Nanobody substitutions against a bacterial DUF503 domain-containing protein

How does a small binder hold a surface that changes character within a few residues? On this target, a bacterial DUF503 domain-containing protein, a strand runs from greasy side chains into charged ones, and beside it lies a helix that carries acids. Greasy side chains favor burial away from water, while charged ones need partners of opposite charge or hydrogen bonds. A binder lying across both has to satisfy each in its place.

The binder is a nanobody, a single antibody domain that usually makes contact through three loops, CDR1, CDR2 and CDR3. Residues are numbered sequentially along each chain shown. All structures, contacts and effects below are computed by a model, and no experiment has confirmed any of them.

Target sequence: MKLGTLRIVLQIPQSRSLKTKRQVVKSLKDKLKNRFNISVAEVDDNDLWQRATLGVAIVANEQVFIDQVLESVENYIASNPEVIIVDCEKAFY
Starting nanobody sequence: QVQLVESGGGLVQPGGSLRLSCAASGFTVIDNFMYWVRQAPGKGPEWLSHMYGKAGIIKYTDSVKGRFTISRDNAKNTLYLQMNSLKPDDTAVYYCVALLRGNRGRLYWGQGTQVTVSS

This is the structural model for those sequences.
Amino acid sequence: MKLGTLRIVLQIPQSRSLKTKRQVVKSLKDKLKNRFNISVAEVDDNDLWQRATLGVAIVANEQVFIDQVLESVENYIASNPEVIIVDCEKAFY
Amino acid sequence: QVQLVESGGGLVQPGGSLRLSCAASGFTVIDNFMYWVRQAPGKGPEWLSHMYGKAGIIKYTDSVKGRFTISRDNAKNTLYLQMNSLKPDDTAVYYCVALLRGNRGRLYWGQGTQVTVSS
Repeated sequence: MKLGTLRIVLQIPQSRSLKTKRQVVKSLKDKLKNRFNISVAEVDDNDLWQRATLGVAIVANEQVFIDQVLESVENYIASNPEVIIVDCEKAFY
Repeated sequence: QVQLVESGGGLVQPGGSLRLSCAASGFTVIDNFMYWVRQAPGKGPEWLSHMYGKAGIIKYTDSVKGRFTISRDNAKNTLYLQMNSLKPDDTAVYYCVALLRGNRGRLYWGQGTQVTVSS
């Protein structure tokens, strides 16, 4: 059993309120859960208008598979027009 | 040692064009997150554009879409920003910024290049 995690800090440059930031983050989390078999949550910066920190976790039998999924998650987030990745940390357990 | 060196800034009239370059060393631009960020006097930083990974994923902020084009030359390990239809509001210091994978989110900033748009 292997565990992989991804901690991603996002800047949301067009957000002008906490409400707008939360809508962007919720939409992104919903899209991620729909596309990937992962756990995802906002884990820091919850009160900031233009910044959000997402935590992602995945459990599988092989690290190579976990790494491939986490890379796909990164690419998917990087393609989202509303967010900019400004920090990205991947770990395996 | 990670180093980013911007060049190509200068004085230009409204409607003009400039091409910024960012020569990178100590890492490869194709494998990492690369950004153009600008900071006008008295304002916070504005993240204009990025290019990510081998797939070359590109994004722009709304204020520059259609006017600015990010590109890279992987053989020269260099990032570019082609800036067209420049406006006085584009006056700022422009920075090349890198986020290296596996470096705990540490951002590396160049020294910046001044762009001034004025008649």

The model finds no settled placement for the starting nanobody, so its contacts cannot be described. Each design below changes the parent sequence, meaning the best design so far.

1. What happens when p.Lys59Met/p.Gly102Tyr places a greasy side chain in CDR2 and an aromatic one in CDR3, at positions whose earlier contacts are unknown? Prediction: binding is improved, and both substitutions enter the parent sequence. A placement now emerges in which Met59 rests against the target's Ser79 and Pro81, while Tyr102 hydrogen-bonds to the target's Lys90 and lies along it. Tyrosine probably helps by offering a ring and a hydroxyl where glycine has no side chain, though the two changes are not separated.

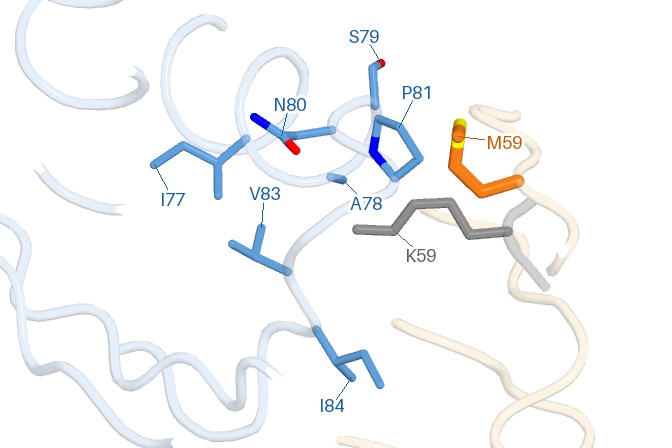
Close-up of p.Lys59Met, with the old side chain in gray, the new one in orange and target residues, including Ser79 and Pro81, in blue. In every panel, a dashed line is a polar contact in that particular model; some don't hold up in repeat predictions, and the text doesn't count them.

2. Phe33 in CDR1 leans on the target's Ile85, and Leu107 in CDR3 only grazes Val86. How does p.Phe33Ala/p.Leu107Met change this? Prediction: the design binds much better, and both substitutions are carried forward. Ala33 has no steady contact, but Met107 now sits against Val86. Elsewhere, the binder's Tyr52 reaches Ile85, Arg101 forms a salt bridge with Glu71 and is no longer close to the like-charged Lys90, and Tyr102 meets Glu74. Perhaps the smaller alanine leaves room for these neighbors, but the pair cannot be untangled.

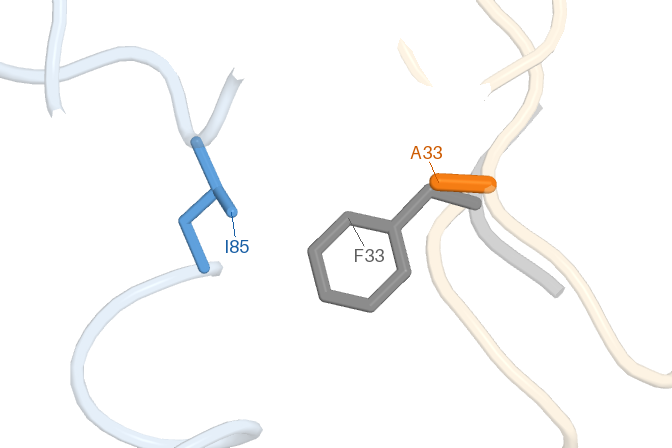
Close-up of p.Phe33Ala near the target's Ile85.

3. Tyr35 in CDR1 rests on Ile84, and its side chain hydrogen-bonds to the backbone of Ile85. Gly105 in CDR3 uses its own backbone to hydrogen-bond with Asp87. Can p.Tyr35Leu/p.Gly105Val replace them? Prediction: binding is strongly reduced, and the parent sequence stays. The model no longer settles on a placement, so there are no new contacts to read. Leucine cannot replace the tyrosine hydroxyl's hydrogen bond, which may be part of the loss.

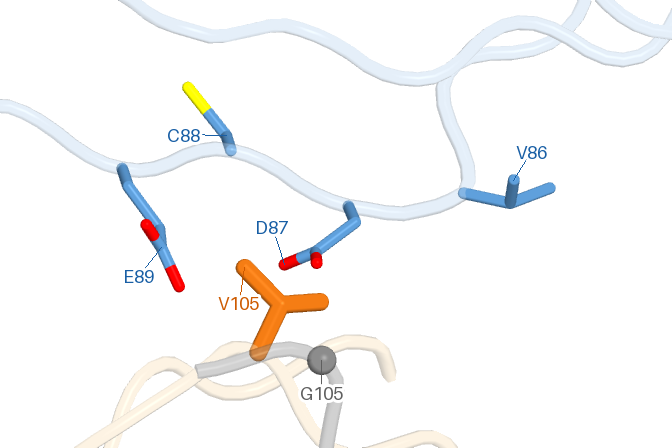
Close-up of p.Gly105Val, with the variant laid onto the earlier design's pose, near Val86, Asp87, Cys88 and Glu89 of the target.

4. In CDR2, the His50 side chain hydrogen-bonds to the backbone of the target's Ala78, while Gly105 keeps its backbone bond to Asp87. What does p.His50Phe/p.Gly105Glu do? Prediction: this design binds far worse and is set aside. Its placement is lost, and the new contacts with it. Phenylalanine cannot form histidine's hydrogen bond, and glutamate brings a negative charge toward Asp87; either could contribute.

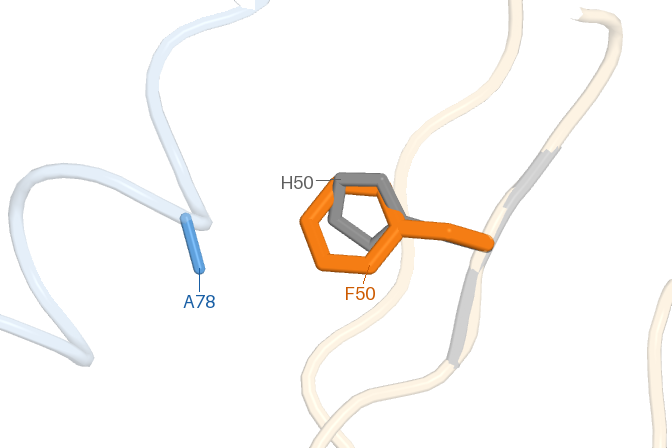
Close-up of p.His50Phe, with the variant laid onto the earlier design's pose, near the target's Ala78.

5. Tyr52 in CDR2 hydrogen-bonds to Glu74 and lies against Glu74, Ala78 and Ile85. In CDR3, Leu99 covers Ile85, Val86 and Asp87; Tyr102 contacts Glu74, Cys88, Glu89 and Lys90, with hydrogen bonds to Glu74 and, backbone to backbone, to Cys88; Arg104 lightly meets Asp87 and Glu89. What if all four change, as p.Tyr52Phe/p.Leu99Asn/p.Tyr102Trp/p.Arg104Tyr? Prediction: the combination diminishes binding severely, and the parent sequence is kept. No reliable placement remains. One plausible factor is that polar asparagine suits the greasy strand less well than leucine, but four simultaneous changes hide the individual effects.

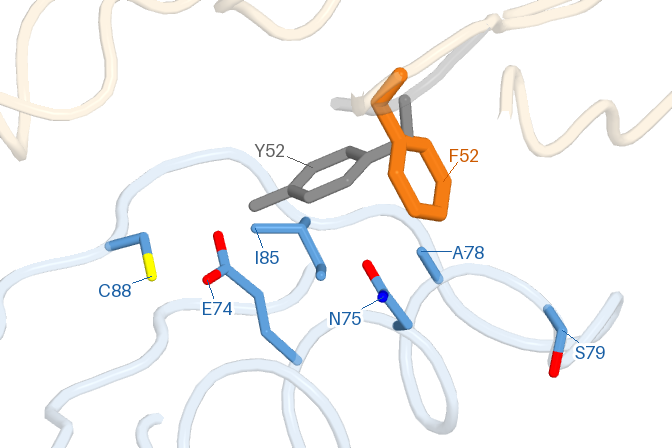
Close-up of p.Tyr52Phe, with the variant laid onto the earlier design's pose, near target residues including Glu74, Ala78 and Ile85.

6. Does Tyr52, with its hydrogen bond to Glu74 and its contacts with Ala78 and Ile85, tolerate a flexible greasy replacement if Gly105, backbone-bonded to Asp87, changes too? The design is p.Tyr52Met/p.Gly105Tyr. Prediction: binding is greatly reduced, so neither substitution is retained. The modelled interface dissolves, leaving no contacts to compare. Methionine lacks the hydroxyl that tyrosine offers Glu74, a likely but unisolated cost.

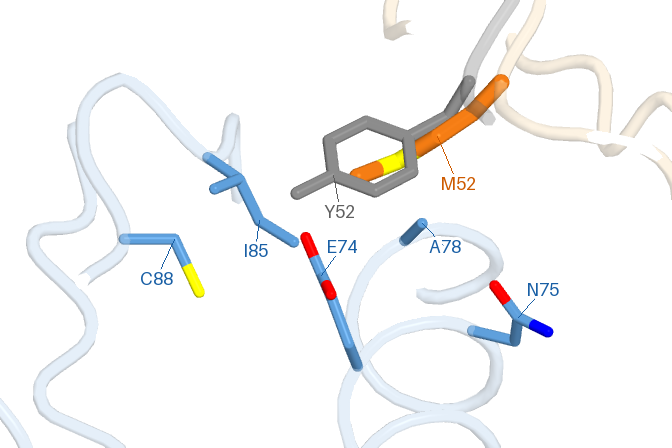
Close-up of p.Tyr52Met near target residues including Glu74, Ala78 and Ile85.

7. Tyr35 supports Ile84 and hydrogen-bonds to the Ile85 backbone, while Ile57 in CDR2 fits against Asn75, Ala78 and Ser79 on the target's helix. Would p.Tyr35Trp/p.Ile57Met preserve this? Prediction: the design is expected to bind much worse, and the parent sequence is unchanged. Again the model gives no dependable placement. Tryptophan is aromatic but larger than tyrosine, so a poor fit is possible; the data do not say which substitution matters more.

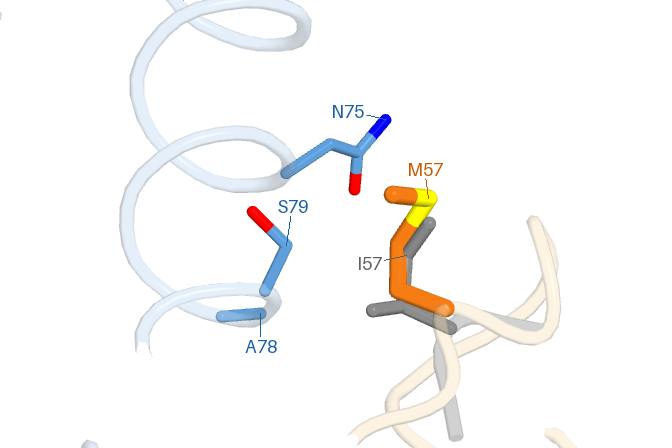
Close-up of p.Ile57Met near the target's Asn75, Ala78 and Ser79.

8. Lys54 in CDR2 and Asn103 and Arg106 in CDR3 have no steady target contact, and Arg104 only skims Asp87 and Glu89. What follows from p.Lys54Arg/p.Asn103Thr/p.Arg104Asn/p.Arg106Pro? Prediction: binding is improved, and all four substitutions join the parent sequence. Asn104 now hydrogen-bonds to Glu89 and rests against it, and Thr103 lightly meets Cys88. Arg54 and Pro106 remain without steady contacts. The shorter, polar asparagine seems to suit Glu89, though the gain belongs to the group as a whole.

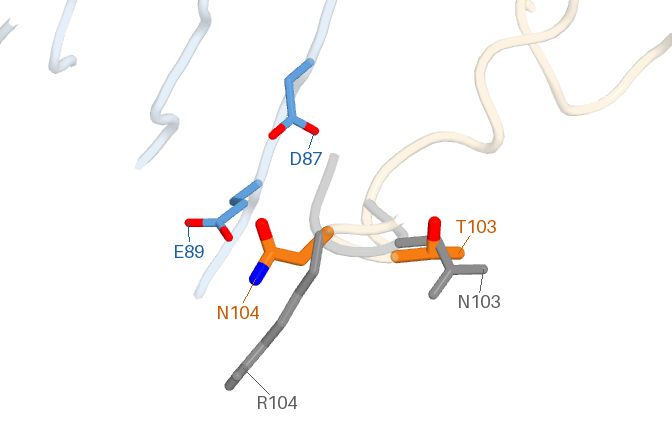
Close-up of p.Arg104Asn and p.Asn103Thr near the target's Asp87 and Glu89.

9. Tyr35 still holds Ile84 and the Ile85 backbone, and Ile57 still covers Asn75, Ala78 and Ser79. Are close relatives good enough, as in p.Tyr35His/p.Ile57Leu? Prediction: binding falls sharply, and the design is not adopted. His35 makes only faint contact with Ile84 and Ile85, and Leu57 keeps Asn75 but loses Ala78 and Ser79. His50 gains contact with Ala78, which does not compensate. Histidine's smaller ring may simply cover less of the greasy strand.

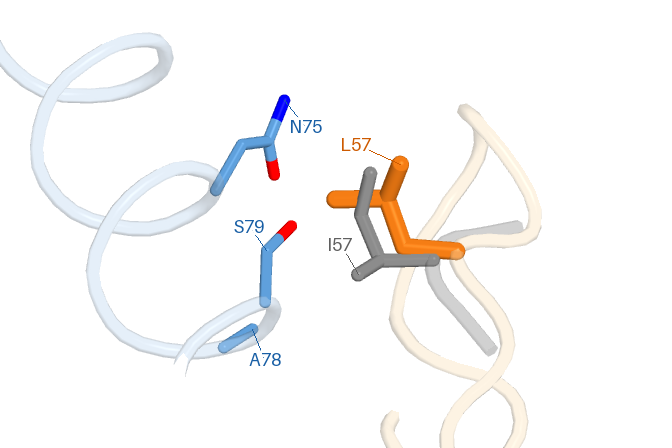
Close-up of p.Ile57Leu near the target's Asn75, Ala78 and Ser79.

10. Arg101 in CDR3 forms a salt bridge with Glu74 and touches Cys88. Its neighbor Tyr102 bonds to Glu74 and the Cys88 backbone while also lying against Glu89 and Lys90. What does p.Arg101Ser/p.Tyr102Arg change? Prediction: this design binds far worse, leaving the parent sequence in place. Ser101 keeps only a slight contact with Cys88, and Arg102 has no steady one. Serine has no positive charge to pair with Glu74, which probably explains part of the loss.

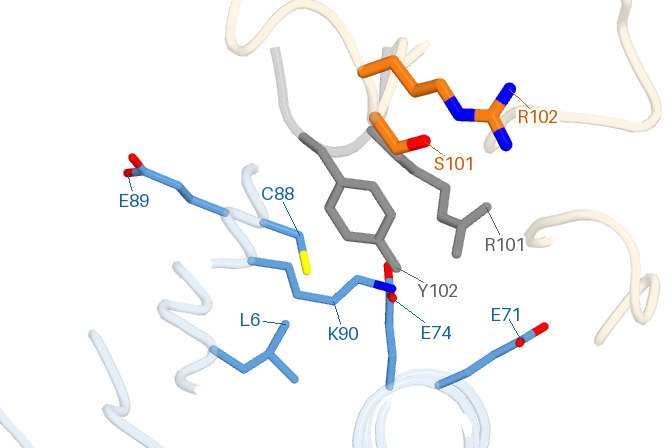
Close-up of p.Tyr102Arg and p.Arg101Ser near target residues including Glu74, Cys88, Glu89 and Lys90.

11. Can p.Tyr35Lys/p.Tyr102Asn do without two aromatic rings, one against Ile84 and the other among Glu74, Cys88, Glu89 and Lys90, each with its own hydrogen bonds? Prediction: no; binding is heavily diminished, and both tyrosines remain in the parent sequence. The placement becomes unreliable. A charged lysine is probably a poor match for greasy Ile84, although the effect of Asn102 cannot be separated from it.

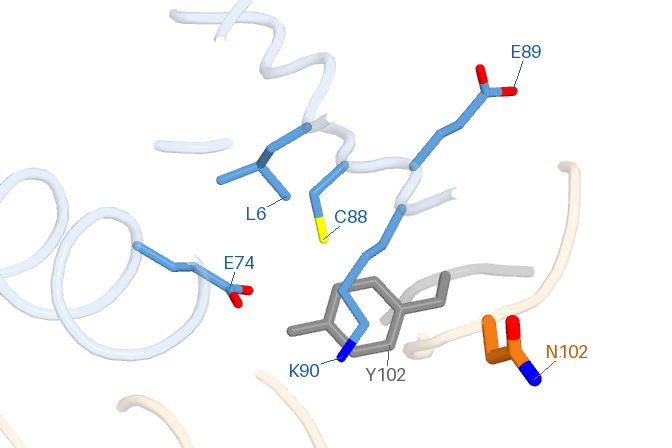
Close-up of p.Tyr102Asn, with the variant laid onto the earlier design's pose, near target residues including Glu74, Cys88, Glu89 and Lys90.

12. Leu99 covers Ile85, Val86 and Asp87, while Gly105 now makes only slight contact with Asp87. How does p.Leu99Phe/p.Gly105Asn fare? Prediction: binding is reduced, plainly but less drastically than in the preceding design, and the parent sequence stands. Phe99 touches Val86, Asp87 and Cys88 but gives up Ile85. Asn105 finds no steady partner, and Asn104 no longer rests against Glu89. Phenylalanine's greater bulk may displace the loop slightly.

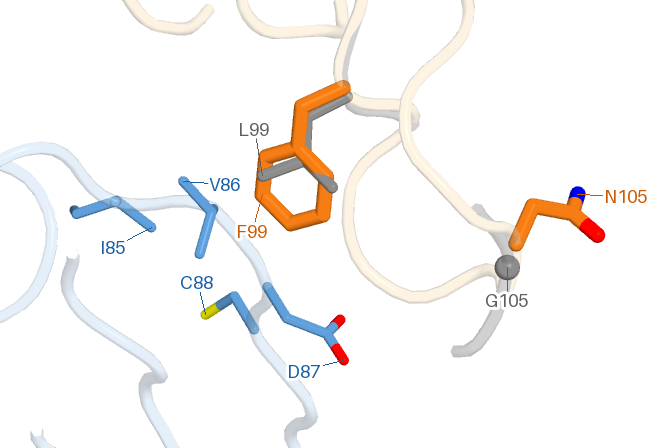
Close-up of p.Leu99Phe and p.Gly105Asn near the target's Ile85, Val86, Asp87 and Cys88.

13. With Tyr35 on Ile84 and the Ile85 backbone, and Tyr102 spanning Glu74 to Lys90, what does p.Tyr35Thr/p.Tyr102Arg do? Prediction: the design binds much worse and is dropped. The whole binder shifts. Thr35 still touches Ile84, but Arg102 has no steady contact. Arg101 exchanges its salt bridge with Glu74 for one with Asp87, the binder's Trp47 reaches Pro13, and Leu99 loses Ile85 and Asp87. Threonine has a hydroxyl but no ring, so it probably covers too little.

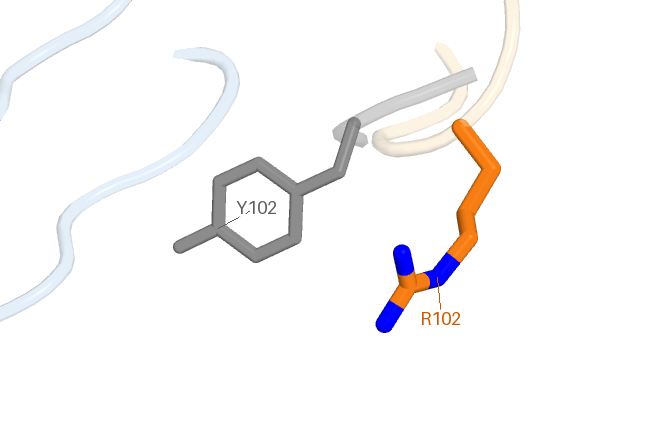
Close-up of p.Tyr102Arg, with the old binder laid onto the new pose and no target residue close enough to be drawn.

14. Tyr52 bonds to Glu74 and covers Ala78 and Ile85; Leu99 covers Ile85, Val86 and Asp87. Does p.Tyr52Gln/p.Leu99Ile keep enough of both? Prediction: binding is markedly reduced, and the parent sequence persists. No trustworthy interface is left to inspect. Glutamine can form hydrogen bonds but lacks tyrosine's ring, a likely weakness beside Ala78 and Ile85. Whether isoleucine also does harm is unclear.

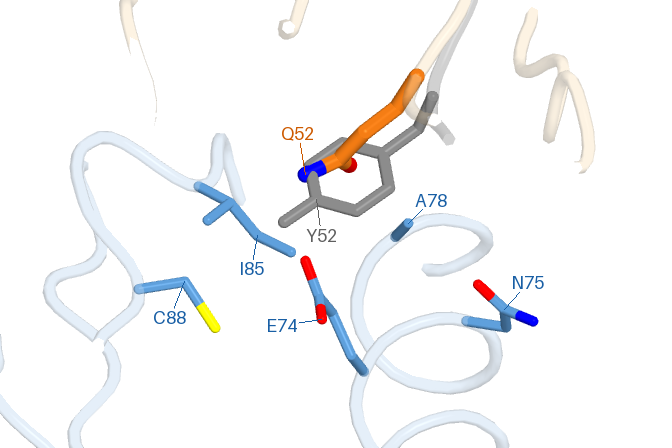
Close-up of p.Tyr52Gln near target residues including Glu74, Ala78 and Ile85.

15. Met59 rests on Ser79 and Pro81, Tyr102 spans Glu74 to Lys90, Asn104 bonds to Glu89, and Met107 sits against Val86. What comes of p.Met59Lys/p.Tyr102Arg/p.Asn104Arg/p.Met107Asn? Prediction: the design is far weaker, and none of it is kept. Some contacts do form: Lys59 hydrogen-bonds to the backbones of Ala78, Asn80 and Val83, Asn107 to that of Val86, and His50 touches Ala78. But Arg102 has no steady contact, Arg104 only brushes Glu89 and Lys90, and Leu99 loses Ile85 and Asp87. Extra positive charge near Lys90 may be unfavorable.

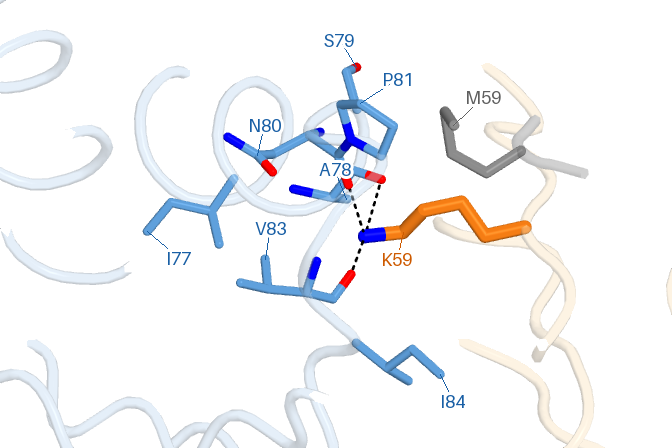
Close-up of p.Met59Lys near target residues including Ala78, Ser79, Asn80, Pro81 and Val83.

16. Could a larger ring replace Tyr102, which bonds to Glu74 and Cys88 and lies against Glu89 and Lys90, while a greasy side chain replaces Asn104, the partner of Glu89? The design is p.Tyr102Trp/p.Asn104Leu. Prediction: binding is reduced, though not to the extent of the largest losses, and the parent sequence is retained. Trp102 keeps both hydrogen bonds and its contact with Lys90 but loses the broader coverage. Leu104 has no steady contact, plausibly because it cannot hydrogen-bond to Glu89.

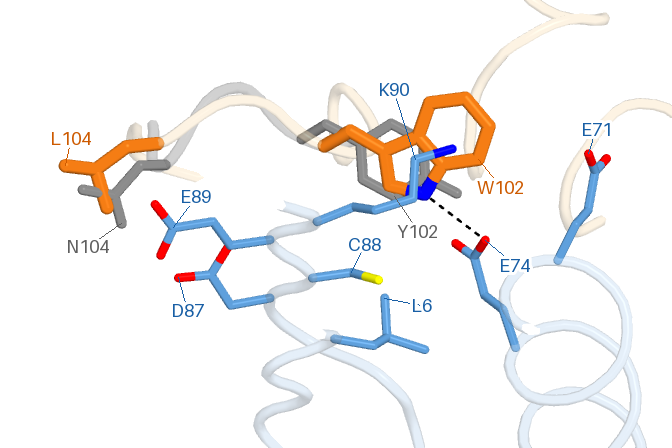
Close-up of p.Tyr102Trp and p.Asn104Leu near target residues including Glu74, Cys88, Glu89 and Lys90.

17. Arg101 pairs with Glu74 and touches Cys88, and Asn104 bonds to Glu89. Can p.Arg101Ala/p.Asn104Arg move the positive charge along the loop? Prediction: binding is greatly reduced, and the parent sequence is unaltered. Ala101 has no steady contact. Arg104 does form a salt bridge with Glu89 but also comes close to the target's like-charged Arg7, and Tyr102 loses its backbone bond to Cys88. The new salt bridge apparently does not make up for losing the one at Glu74.

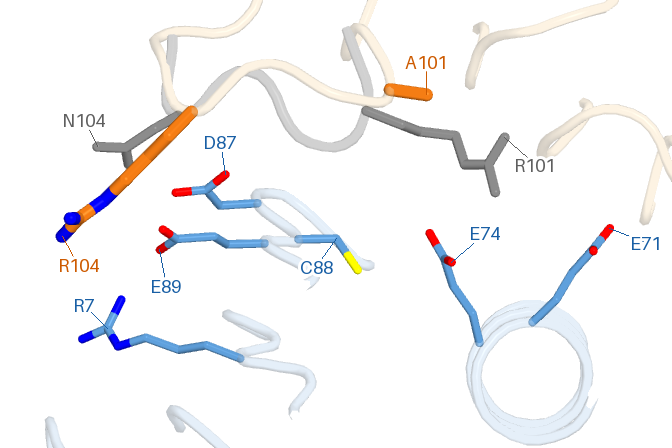
Close-up of p.Asn104Arg and p.Arg101Ala near target residues including Arg7, Glu74, Cys88 and Glu89.

18. His50 bonds to the Ala78 backbone, Ile57 covers Asn75, Ala78 and Ser79, Leu99 covers Ile85 to Asp87, and Asn104 bonds to Glu89. What if all four change, as p.His50Gly/p.Ile57Leu/p.Leu99Gln/p.Asn104Asp? Prediction: binding is severely diminished, and the design is rejected. The model cannot place it consistently. Aspartate would bring a negative charge to Glu89, one probable problem among four that cannot be ranked.

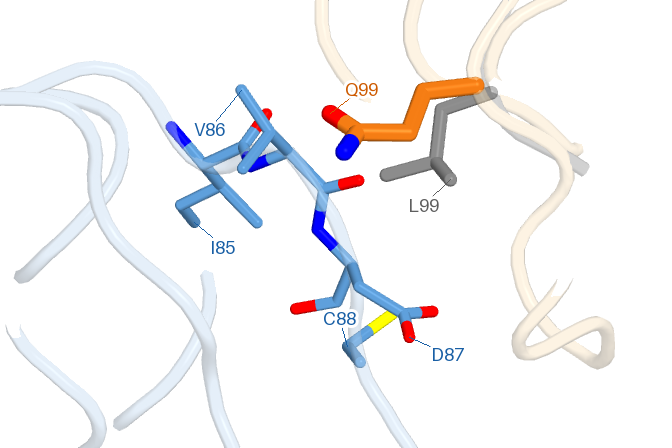
Close-up of p.Leu99Gln, with the variant laid onto the earlier design's pose, near the target's Ile85, Val86, Asp87 and Cys88.

The best design overall is therefore the one from paragraph 8. It differs from the starting nanobody by p.Phe33Ala/p.Lys54Arg/p.Lys59Met/p.Gly102Tyr/p.Asn103Thr/p.Arg104Asn/p.Arg106Pro/p.Leu107Met, and it is predicted to bind far better.

Final nanobody sequence: QVQLVESGGGLVQPGGSLRLSCAASGFTVIDNAMYWVRQAPGKGPEWLSHMYGRAGIIMYTDSVKGRFTISRDNAKNTLYLQMNSLKPDDTAVYYCVALLRYTNGPMYWGQGTQVTVSS

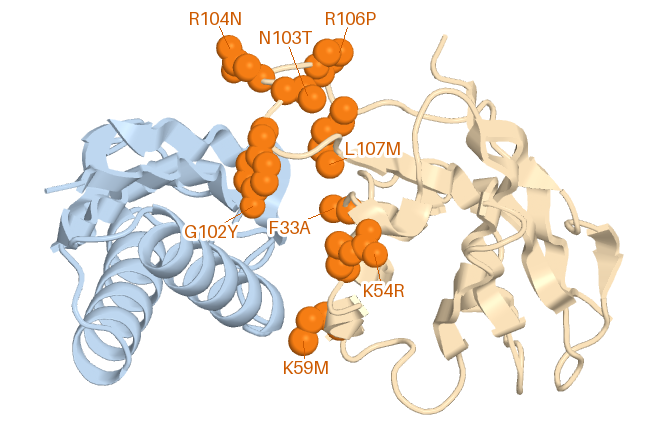
The whole final complex, with the target in pale blue, the binder in pale orange and the side chains that differ from the start as orange spheres.

What does this target want from a binder? Along the greasy strand, the predictions favor Tyr35, Leu99 and Met107. Position 35 seems to need both a ring and a hydroxyl, since leucine, tryptophan, histidine, lysine and threonine all appear in much weaker designs. At 99, asparagine, glutamine, isoleucine and phenylalanine all accompany losses, so leucine is the safest choice. Across the helix, Tyr52 combines a ring with a hydrogen bond to Glu74, His50 bonds to the Ala78 backbone, Ile57 fits closely, and Met59 covers Ser79 and Pro81.

At the charged end, the predictions favor a positive Arg101 opposite Glu74, a tyrosine at 102 and a short, polar asparagine at 104 beside Glu89. What is best avoided is arginine or asparagine at 102, loss of charge at 101, and acidic, greasy or bulky replacements at 104. Gly105 is best left alone, as every larger residue tried there comes with weaker predicted binding.

These lessons keep one doubt: every design changes at least two positions, so no single substitution is proven responsible. They are best used as starting hypotheses, to be tested one substitution at a time.